The target is a YdhG-like domain-containing protein from unclassified Candidatus Dadabacteria: MTIDEYMAKVPAGRRGRVEEIMGRTRSWFPDARITIRYRIPTFVIGRNWVSVANQKGYVSVYTCSQEHIAPYIEKHPGIKHGTGCLNFRDRDEIDFGDLMEVVSRALTMKKA

The starting antibody Fv, numbered sequentially along each chain: VH: QVQLQESGPGLVKPSETLSLTCTVSGYSMSDFYAENWIRQPFGKGLEWMGYILHNGSTYFNPSLKNRVTISRDTSKNQFSLKLSSVTAADTAVYYCARVEGRAGPSYWGQGTTVTVSS VL: DIQMTQSPSSLSASVGDRVTITCRASQDTGEWLNWYQQKPGKAPKLLIYYDDELQSGVPSRFSGSGSGTDYTFTISSLQPEDIATYFCQQDTSDSMTFGGGTKLEIK

Structure prediction before any mutation:
């Protein structure tokens, strides 16, 4: 599966949001390699990664650690999240300044 | 710790559907995971059959010619394999295995032998 | 599909020897390459992930290295309990593929 094939399967109402998150991530980290891993768009720098996925009810930004998402959830306590992911419902506004910190941690911090 | 256990019949007749279940127990920290079926014919290598992701998305090995279905029952913490139209070539040890944000499966069941014979 | 060619298919070595096993991928795997140990009658056990990361609890005599299409697994000093079959595995794409395995025996 290619990135274009993945995007073609994203519902039209969500495609713009997925594209914006990915586009900003590429702008922030132009040296990151972009691939599909386990059918999900994934940015990679060395051993570090962040993934962006369309889900049934939201768009997810996956990281491997609570430490990566902590600064976002502290500032935005109403946002749905897992132990290492942010889940943006259609009604949620995305703060891209704060998201940049999450993505930066995911792509540059050493894993514990 | 996540633990996996395969269950199902050890003997299946040719042309029938092989059906196995993997029970997942223990605590998981991961938001992203892939639950896999992997098989190994006796004395041979490992063949990945497919996975179901945490979000329900599935992908199956194309070499198995659309004979594979993987499904999940979250209320029972189980995921299942169906392999249709089996032949003697499908005789193998079947493993369930789980990926949790690491590269490759790090949690494996003990394996269950399935023999396809009349 | 990414094919994995693992060599040698079998290897015999003495306790204390340095053992080297290689995998070649048909396409660049981006270091998404893992190594497993499988003892007779047991499930595979992950030893090395992402080319050279040692799984927790795995002895430091095991190591991985490589890039692109060529990857190497090393046991720095072979021990009697290392008798097993070893597999490489890639998951850089949607599917995963295992190498054919290397059966390691002690002389």
């Amino acid at each position: 599966m290619t990135i274009d094939e993945y995007m073609a399967k994203v519902p039209a109402g969500r495609r713009g949001r997925v594209e914006e998150i990915m586009g900003r991530t590429r702008s922030w980290f132009p040296d990151a390699r972009i691939t599909i891993r386990y059918r999900i768009p994934t940015f990679v720098i060395g051993r570090n990664w962040v993934s962006v996925a369309n889900q049934k009810g939201y768009v997810s930004v996956y990281t491997c650690s609570q430490e990566h998402i902590a600064p976002y959830i502290e500032k935005h306590p109403g946002i749905k999240h897992g132990t290492g992911c942010l889940n943006f419902r259609d009604r949620d506004e995305i703060d891209f300044g704060d998201l940049m910190e999450v993505v930066s941690r995911a792509l540059t911090m050493k894993k514990a | 710790q996540v633990q996996l256990q395969e269950s199902g019949p050890g003997l299946v007749k040719p042309s029938e559907t092989l059906s196995l279940t993997c029970t997942v127990s223990g605590y998981s920290m991961s938001d992203f995971y892939a639950e896999n079926w992997i098989r190994q014919p006796f004395g041979k290598g490992l063949e990945w059959m497919g996975y179901i992701l945490h979000n329900g998305s599935t992908y199956f090995n194309p070499s198995l010619k659309n004979r594979v279905t993987i499904s999940r029952d979250t209320s029972k913490n189980q995921f299942s394999l169906k392999l249709s139209s089996v032949t003697a070539a499908d005789t193998a040890v079947y493993y369930c295995a789980r990926v949790e944000g690491r590269a490759g499966p790090s949690y494996w069941g003990q394996g269950t032998t399935v023999t396809v014979s009349s | 599909d990414i094919q994995m060619t693992q060599s040698p298919s079998s290897l015999s070595a003495s306790v204390g020897d340095r053992v080297t096993i290689t995998c070649r991928a048909s396409q660049d795997t981006g270091e998404w390459l893992n190594w497993y140990q499988q003892k007779p009658g047991k499930a595979p056990k992950l030893l090395i992930y992402y080319d050279d990361e040692l799984q927790s609890g795995v002895p430091s005599r095991f190591s991985g290295s490589g890039s692109g299409t060529d990857y190497t697994f090393t046991i720095s000093s072979l021990q009697p309990e290392d008798i097993a079959t070893y597999f490489c595995q890639q998951d850089t794409s949607d599917s995963m593929t295992f190498g054919g395995g290397t059966k390691l025996e002690i002389k």

Every structure and effect we will discuss came from computer prediction, and none was measured.

## Light-chain position 93

We began with light-chain S93->E, in CDR-L3, and its predicted effect on binding was neutral. Serine had only grazed the target's I36, R37 and Y38, and glutamate did the same, forming no salt bridge with the arginine. A few contacts shifted elsewhere, but the new charge apparently had nothing to contribute. The starting antibody remained our working design.

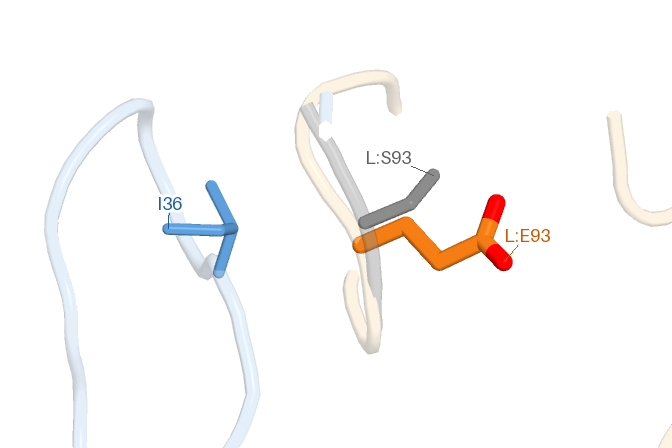
Light-chain S93->E is shown near target I36, with the old side chain in gray, the new one in orange and the target in blue. Dashes in these pictures mark polar contacts in a single prediction; the discussion ignores those that don't recur across predictions.

## Heavy-chain position 51

The heavy-chain Y51->K mutant, altered in CDR-H2, was modelled as a far weaker binder. The tyrosine had rested against target Y38 and R39, whereas with lysine the complex could not be reliably placed. We can infer a double cost: a broad aromatic surface disappeared, and a positive charge arrived beside an arginine. Tyrosine stayed.

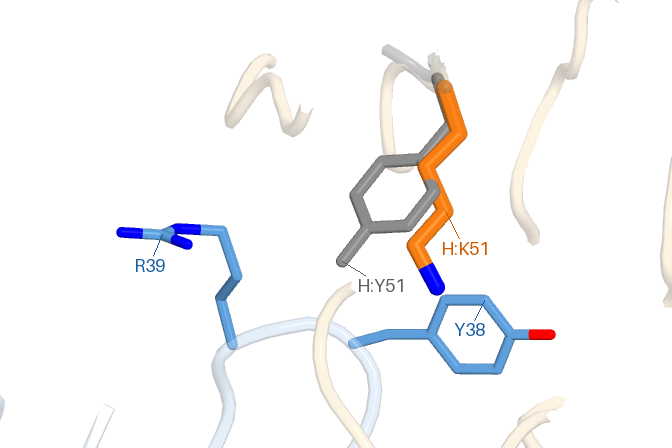
Heavy-chain Y51->K is overlaid on the earlier design's pose, with target Y38 and R39.

## Heavy-chain position 53

With heavy-chain L53->R, also in CDR-H2, predicted engagement with the target faded sharply. Leucine had provided a nonpolar surface for target Y38, and the arginine mutant had no dependable binding mode. Plausibly this spot needed a hydrophobic side chain, and a positive one was especially unwelcome so near the target's R39. The substitution was dropped.

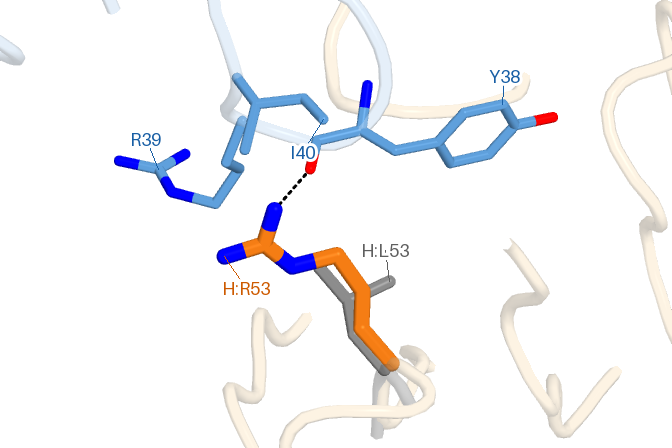
Heavy-chain L53->R appears alongside target Y38, R39 and I40.

## Light-chain position 91

For light-chain D91->S, in CDR-L3, the expected affinity decreased. Look at what the aspartate had been doing: it formed a salt bridge with target R37, and both hydrogen-bonded to and lay against Y38. Serine merely brushed R37. Light-chain G30 also lost its hydrogen bond to target R33, and light-chain Y50 let go of target G46. The acid probably helped anchor this side of the interface, and it was retained.

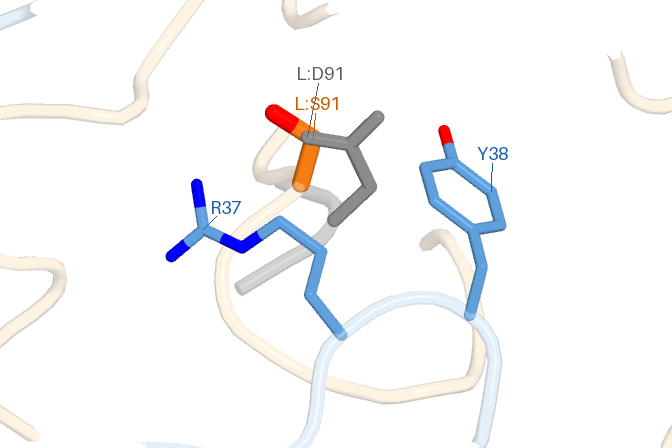
Light-chain D91->S is seen with target R37 and Y38.

## Heavy-chain position 104

The computed effect of heavy-chain G104->L, in CDR-H3, was strongly negative. The glycine had no persistent contact with the target, yet the leucine mutant yielded no trustworthy complex, so the contacts offered no explanation. Glycine fits tight spaces and allows unusual backbone angles, and the loop may have needed either. We kept it.

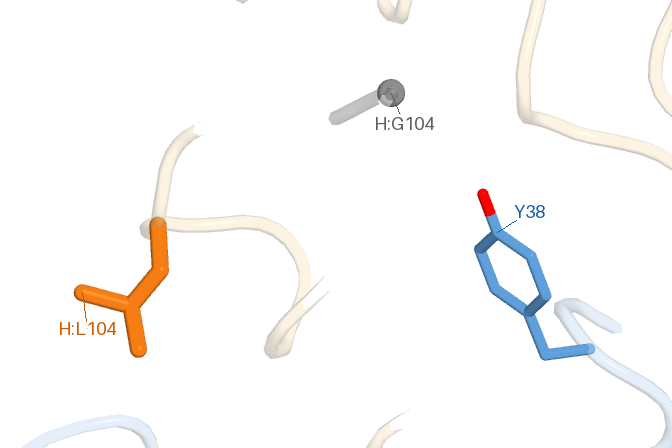
Heavy-chain G104->L is superimposed on the earlier design's pose, with target Y38.

## Light-chain positions 31 and 92

The next mutant combined light-chain E31->D, in CDR-L1, with light-chain T92->E, in CDR-L3, and in the model it seemed a stronger binder. Position 31 made no lasting target contact with either acid. At position 92, threonine had skimmed target T35 and I36, while glutamate formed a salt bridge with R33 and used its backbone to hydrogen-bond to T35.

The surroundings changed too. Light-chain W32 settled against target R47, heavy-chain R102 came up against target R37 despite their like charges, and some packing on target Y38, R39 and Q55 was lost. The new salt bridge is a tempting explanation, but neither substitution was tested alone, so the credit belongs to the pair. Both entered the working design.

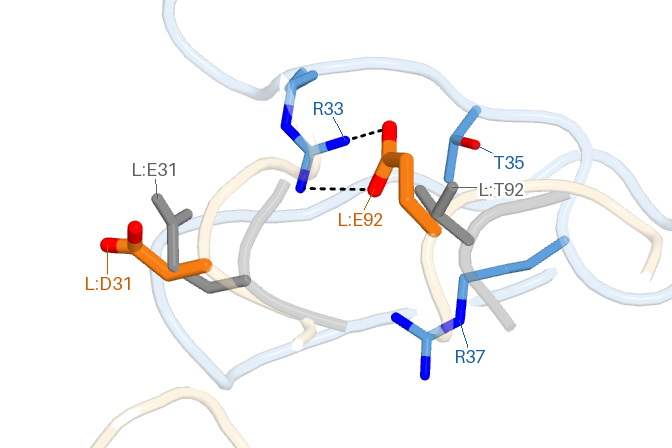
Light-chain E31->D and T92->E are shown with target R33, T35 and R37.

## Light-chain position 49

With light-chain Y49->E, in the framework, modelled engagement weakened. The tyrosine had made no consistent target contact. Glutamate found a salt bridge with target K111, and light-chain D94 gained a hydrogen bond to the backbone of target Y38. Those additions could not account for the decline; perhaps the ring had been supporting the neighbouring loops. Notice that a new salt bridge did not guarantee a better prediction. The substitution was left behind.

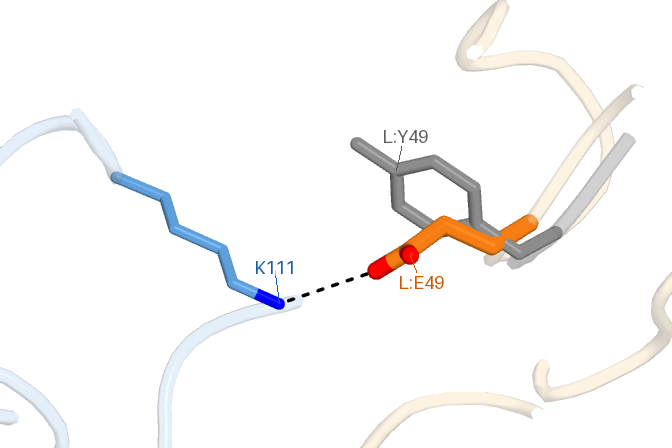
Light-chain Y49->E is drawn with target K111.

## Heavy-chain position 53 again

For heavy-chain L53->F, the predicted affinity increased. Leucine had packed only on target Y38, but phenylalanine reached I40 and Y62 as well. Nearby, heavy-chain F32 gained packing on target W49, and heavy-chain D31 traded hydrogen bonds to target G84 and C85 for others to T83. Taken with the arginine mutant, this suggested a hydrophobic patch that a larger, uncharged ring covered more fully. F53 joined the working design.

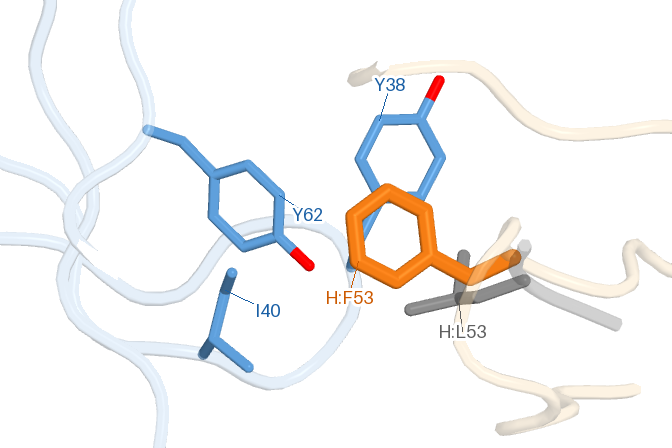
Heavy-chain L53->F is pictured with target Y38, I40 and Y62.

## Heavy-chain position 29

Heavy-chain M29->S, in CDR-H1, had essentially no computed effect on binding. Methionine had been in only glancing contact with target T83, and serine hydrogen-bonded to that residue through its own backbone. Across the interface, light-chain D91 and S93 gained backbone hydrogen bonds to target R37, while light-chain D94 lost a salt bridge to it. The side chain at 29 seemed to matter little, and methionine remained.

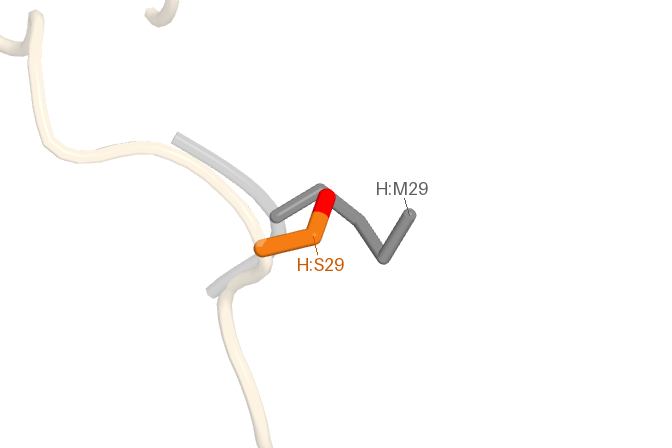
Heavy-chain M29->S is shown with no target residue near enough to draw.

## Heavy-chain position 31

The heavy-chain D31->Y mutant, also altered in CDR-H1, looked no different as a binder when modelled. Aspartate had lain against target G82 and T83 and hydrogen-bonded to T83. Tyrosine gave up the hydrogen bonding but extended the packing to Y62 and C85. Presumably the extra surface roughly paid for the lost polar contacts. The working design kept its aspartate.

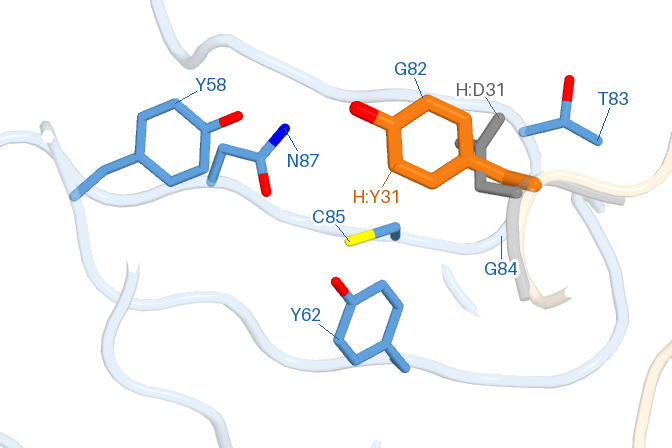
Heavy-chain D31->Y is displayed among target residues including Y62, G82, T83 and C85.

## Light-chain position 50

With light-chain Y50->I, in CDR-L2, predicted engagement diminished. Tyrosine had covered the target's loop residues G46 and R47 and hydrogen-bonded to the G46 backbone. Isoleucine kept only the packing on R47. A shorter, branched side chain with no hydroxyl evidently could not reproduce that hold on the loop, so tyrosine stayed.

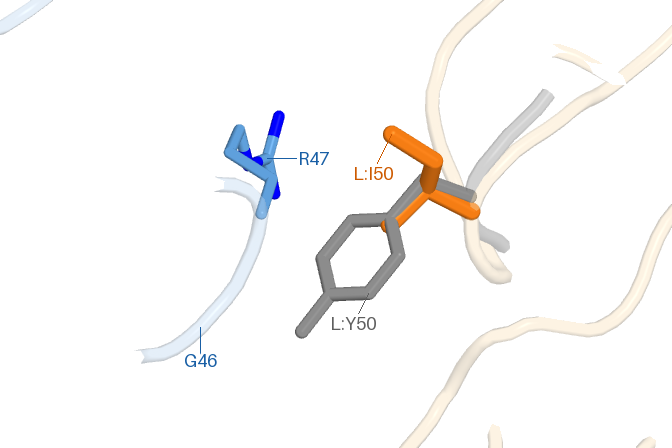
Light-chain Y50->I is shown beside target G46 and R47.

## Heavy-chain position 34

For heavy-chain A34->V, in CDR-H1, the modelled affinity fell. Both side chains touched target Y38, so the added bulk brought no new partner, and light-chain D94 lost its packing on target R37. The likely reading is that valine crowded a space that alanine already fitted. It was not carried forward.

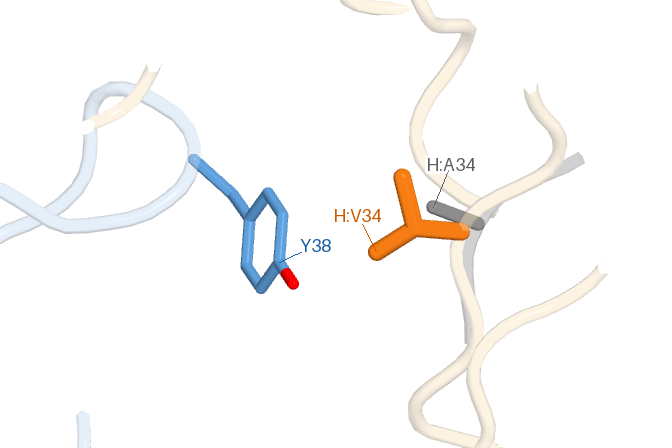
Heavy-chain A34->V appears next to target Y38.

## Light-chain position 94

The predicted effect of light-chain D94->W, in CDR-L3, was severely negative. In the working design, this aspartate lay against target R37, formed a salt bridge with it, and hydrogen-bonded to the backbone of Y38 and R39. With tryptophan, no convincing arrangement of the complex emerged. A large ring probably neither fitted here nor replaced those polar contacts. Aspartate was kept.

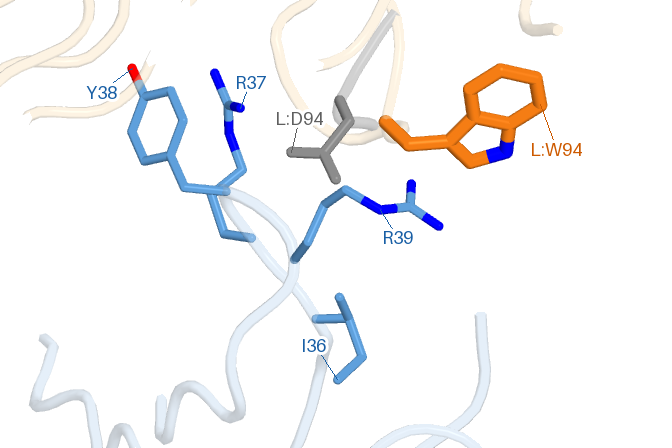
Light-chain D94->W is laid over the earlier design's pose, with target I36, R37, Y38 and R39.

## Heavy-chain position 57

The heavy-chain S57->N mutant, altered in CDR-H2, came out of the modelling as a seemingly stronger binder. Serine had scarcely reached target Y38. Asparagine hydrogen-bonded to the Y38 backbone and leaned on R39, so its longer amide side chain apparently closed a gap. The light-chain contacts with target R37 also rearranged, but the same shift had brought no gain with heavy-chain M29->S, which points to the asparagine's own contacts. N57 went into the working design.

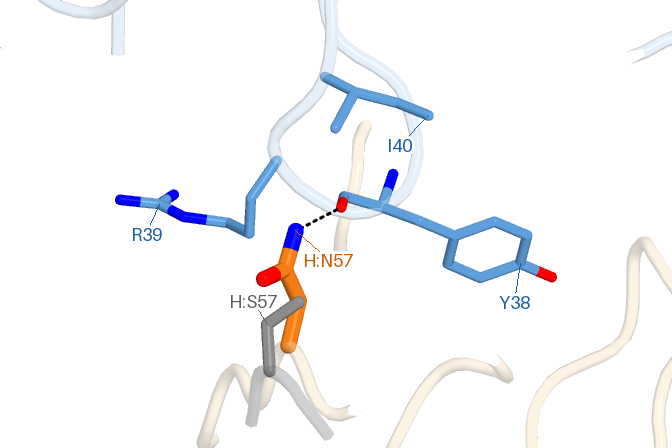
Heavy-chain S57->N is seen with target Y38, R39 and I40.

## Heavy-chain position 34 again

With heavy-chain A34->S, computed engagement held steady. Serine preserved alanine's packing on target Y38 and added a hydrogen bond to it, which may only have repaid the cost of taking a hydroxyl out of water. Together with the valine mutant, this suggested that small size mattered more than polarity. Alanine remained.

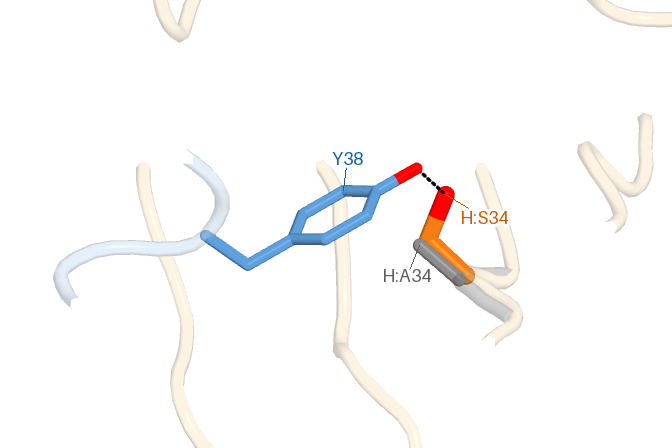
Heavy-chain A34->S is drawn with target Y38.

## What the predictions favored

The best design carried light-chain E31->D and T92->E with heavy-chain L53->F and S57->N, and it was predicted to bind far better than the starting antibody.

Here is its sequence: VH: QVQLQESGPGLVKPSETLSLTCTVSGYSMSDFYAENWIRQPFGKGLEWMGYIFHNGNTYFNPSLKNRVTISRDTSKNQFSLKLSSVTAADTAVYYCARVEGRAGPSYWGQGTTVTVSS VL: DIQMTQSPSSLSASVGDRVTITCRASQDTGDWLNWYQQKPGKAPKLLIYYDDELQSGVPSRFSGSGSGTDYTFTISSLQPEDIATYFCQQDESDSMTFGGGTKLEIK

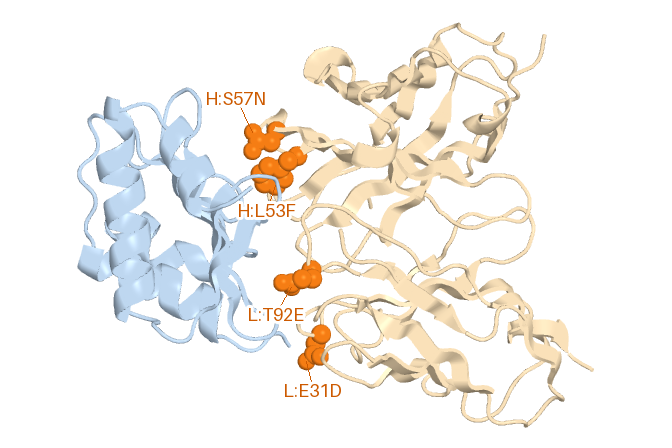
The whole final complex is shown with the target in pale blue, the binder in pale orange and the side chains that differ from the start as orange spheres.

So what did this target want? Around its Y38, I40 and Y62, the predictions favored aromatic packing, supplied by heavy-chain F32, Y51 and F53, with a small residue at heavy-chain 34. The backbone of target Y38 and R39 suited compact hydrogen-bonding side chains, namely heavy-chain N57 and light-chain D94.

The target's arginines called for acids: light-chain D91 near R37, E92 near R33 and E53 near R47, although E92 was tested only in a pair and E53 was never varied. Tyrosine at light-chain 50 was preferred for the loop at target G46 and R47. Heavy-chain 29 and 31 and light-chain 93 tolerated the substitutions tried.

The predictions argued against positive charge at heavy-chain 51 or 53, extra bulk at heavy-chain 34, and giving up the light-chain aspartates at 91 and 94. They also favored leaving heavy-chain G104 and light-chain Y49 alone, even though neither made steady contact with the target.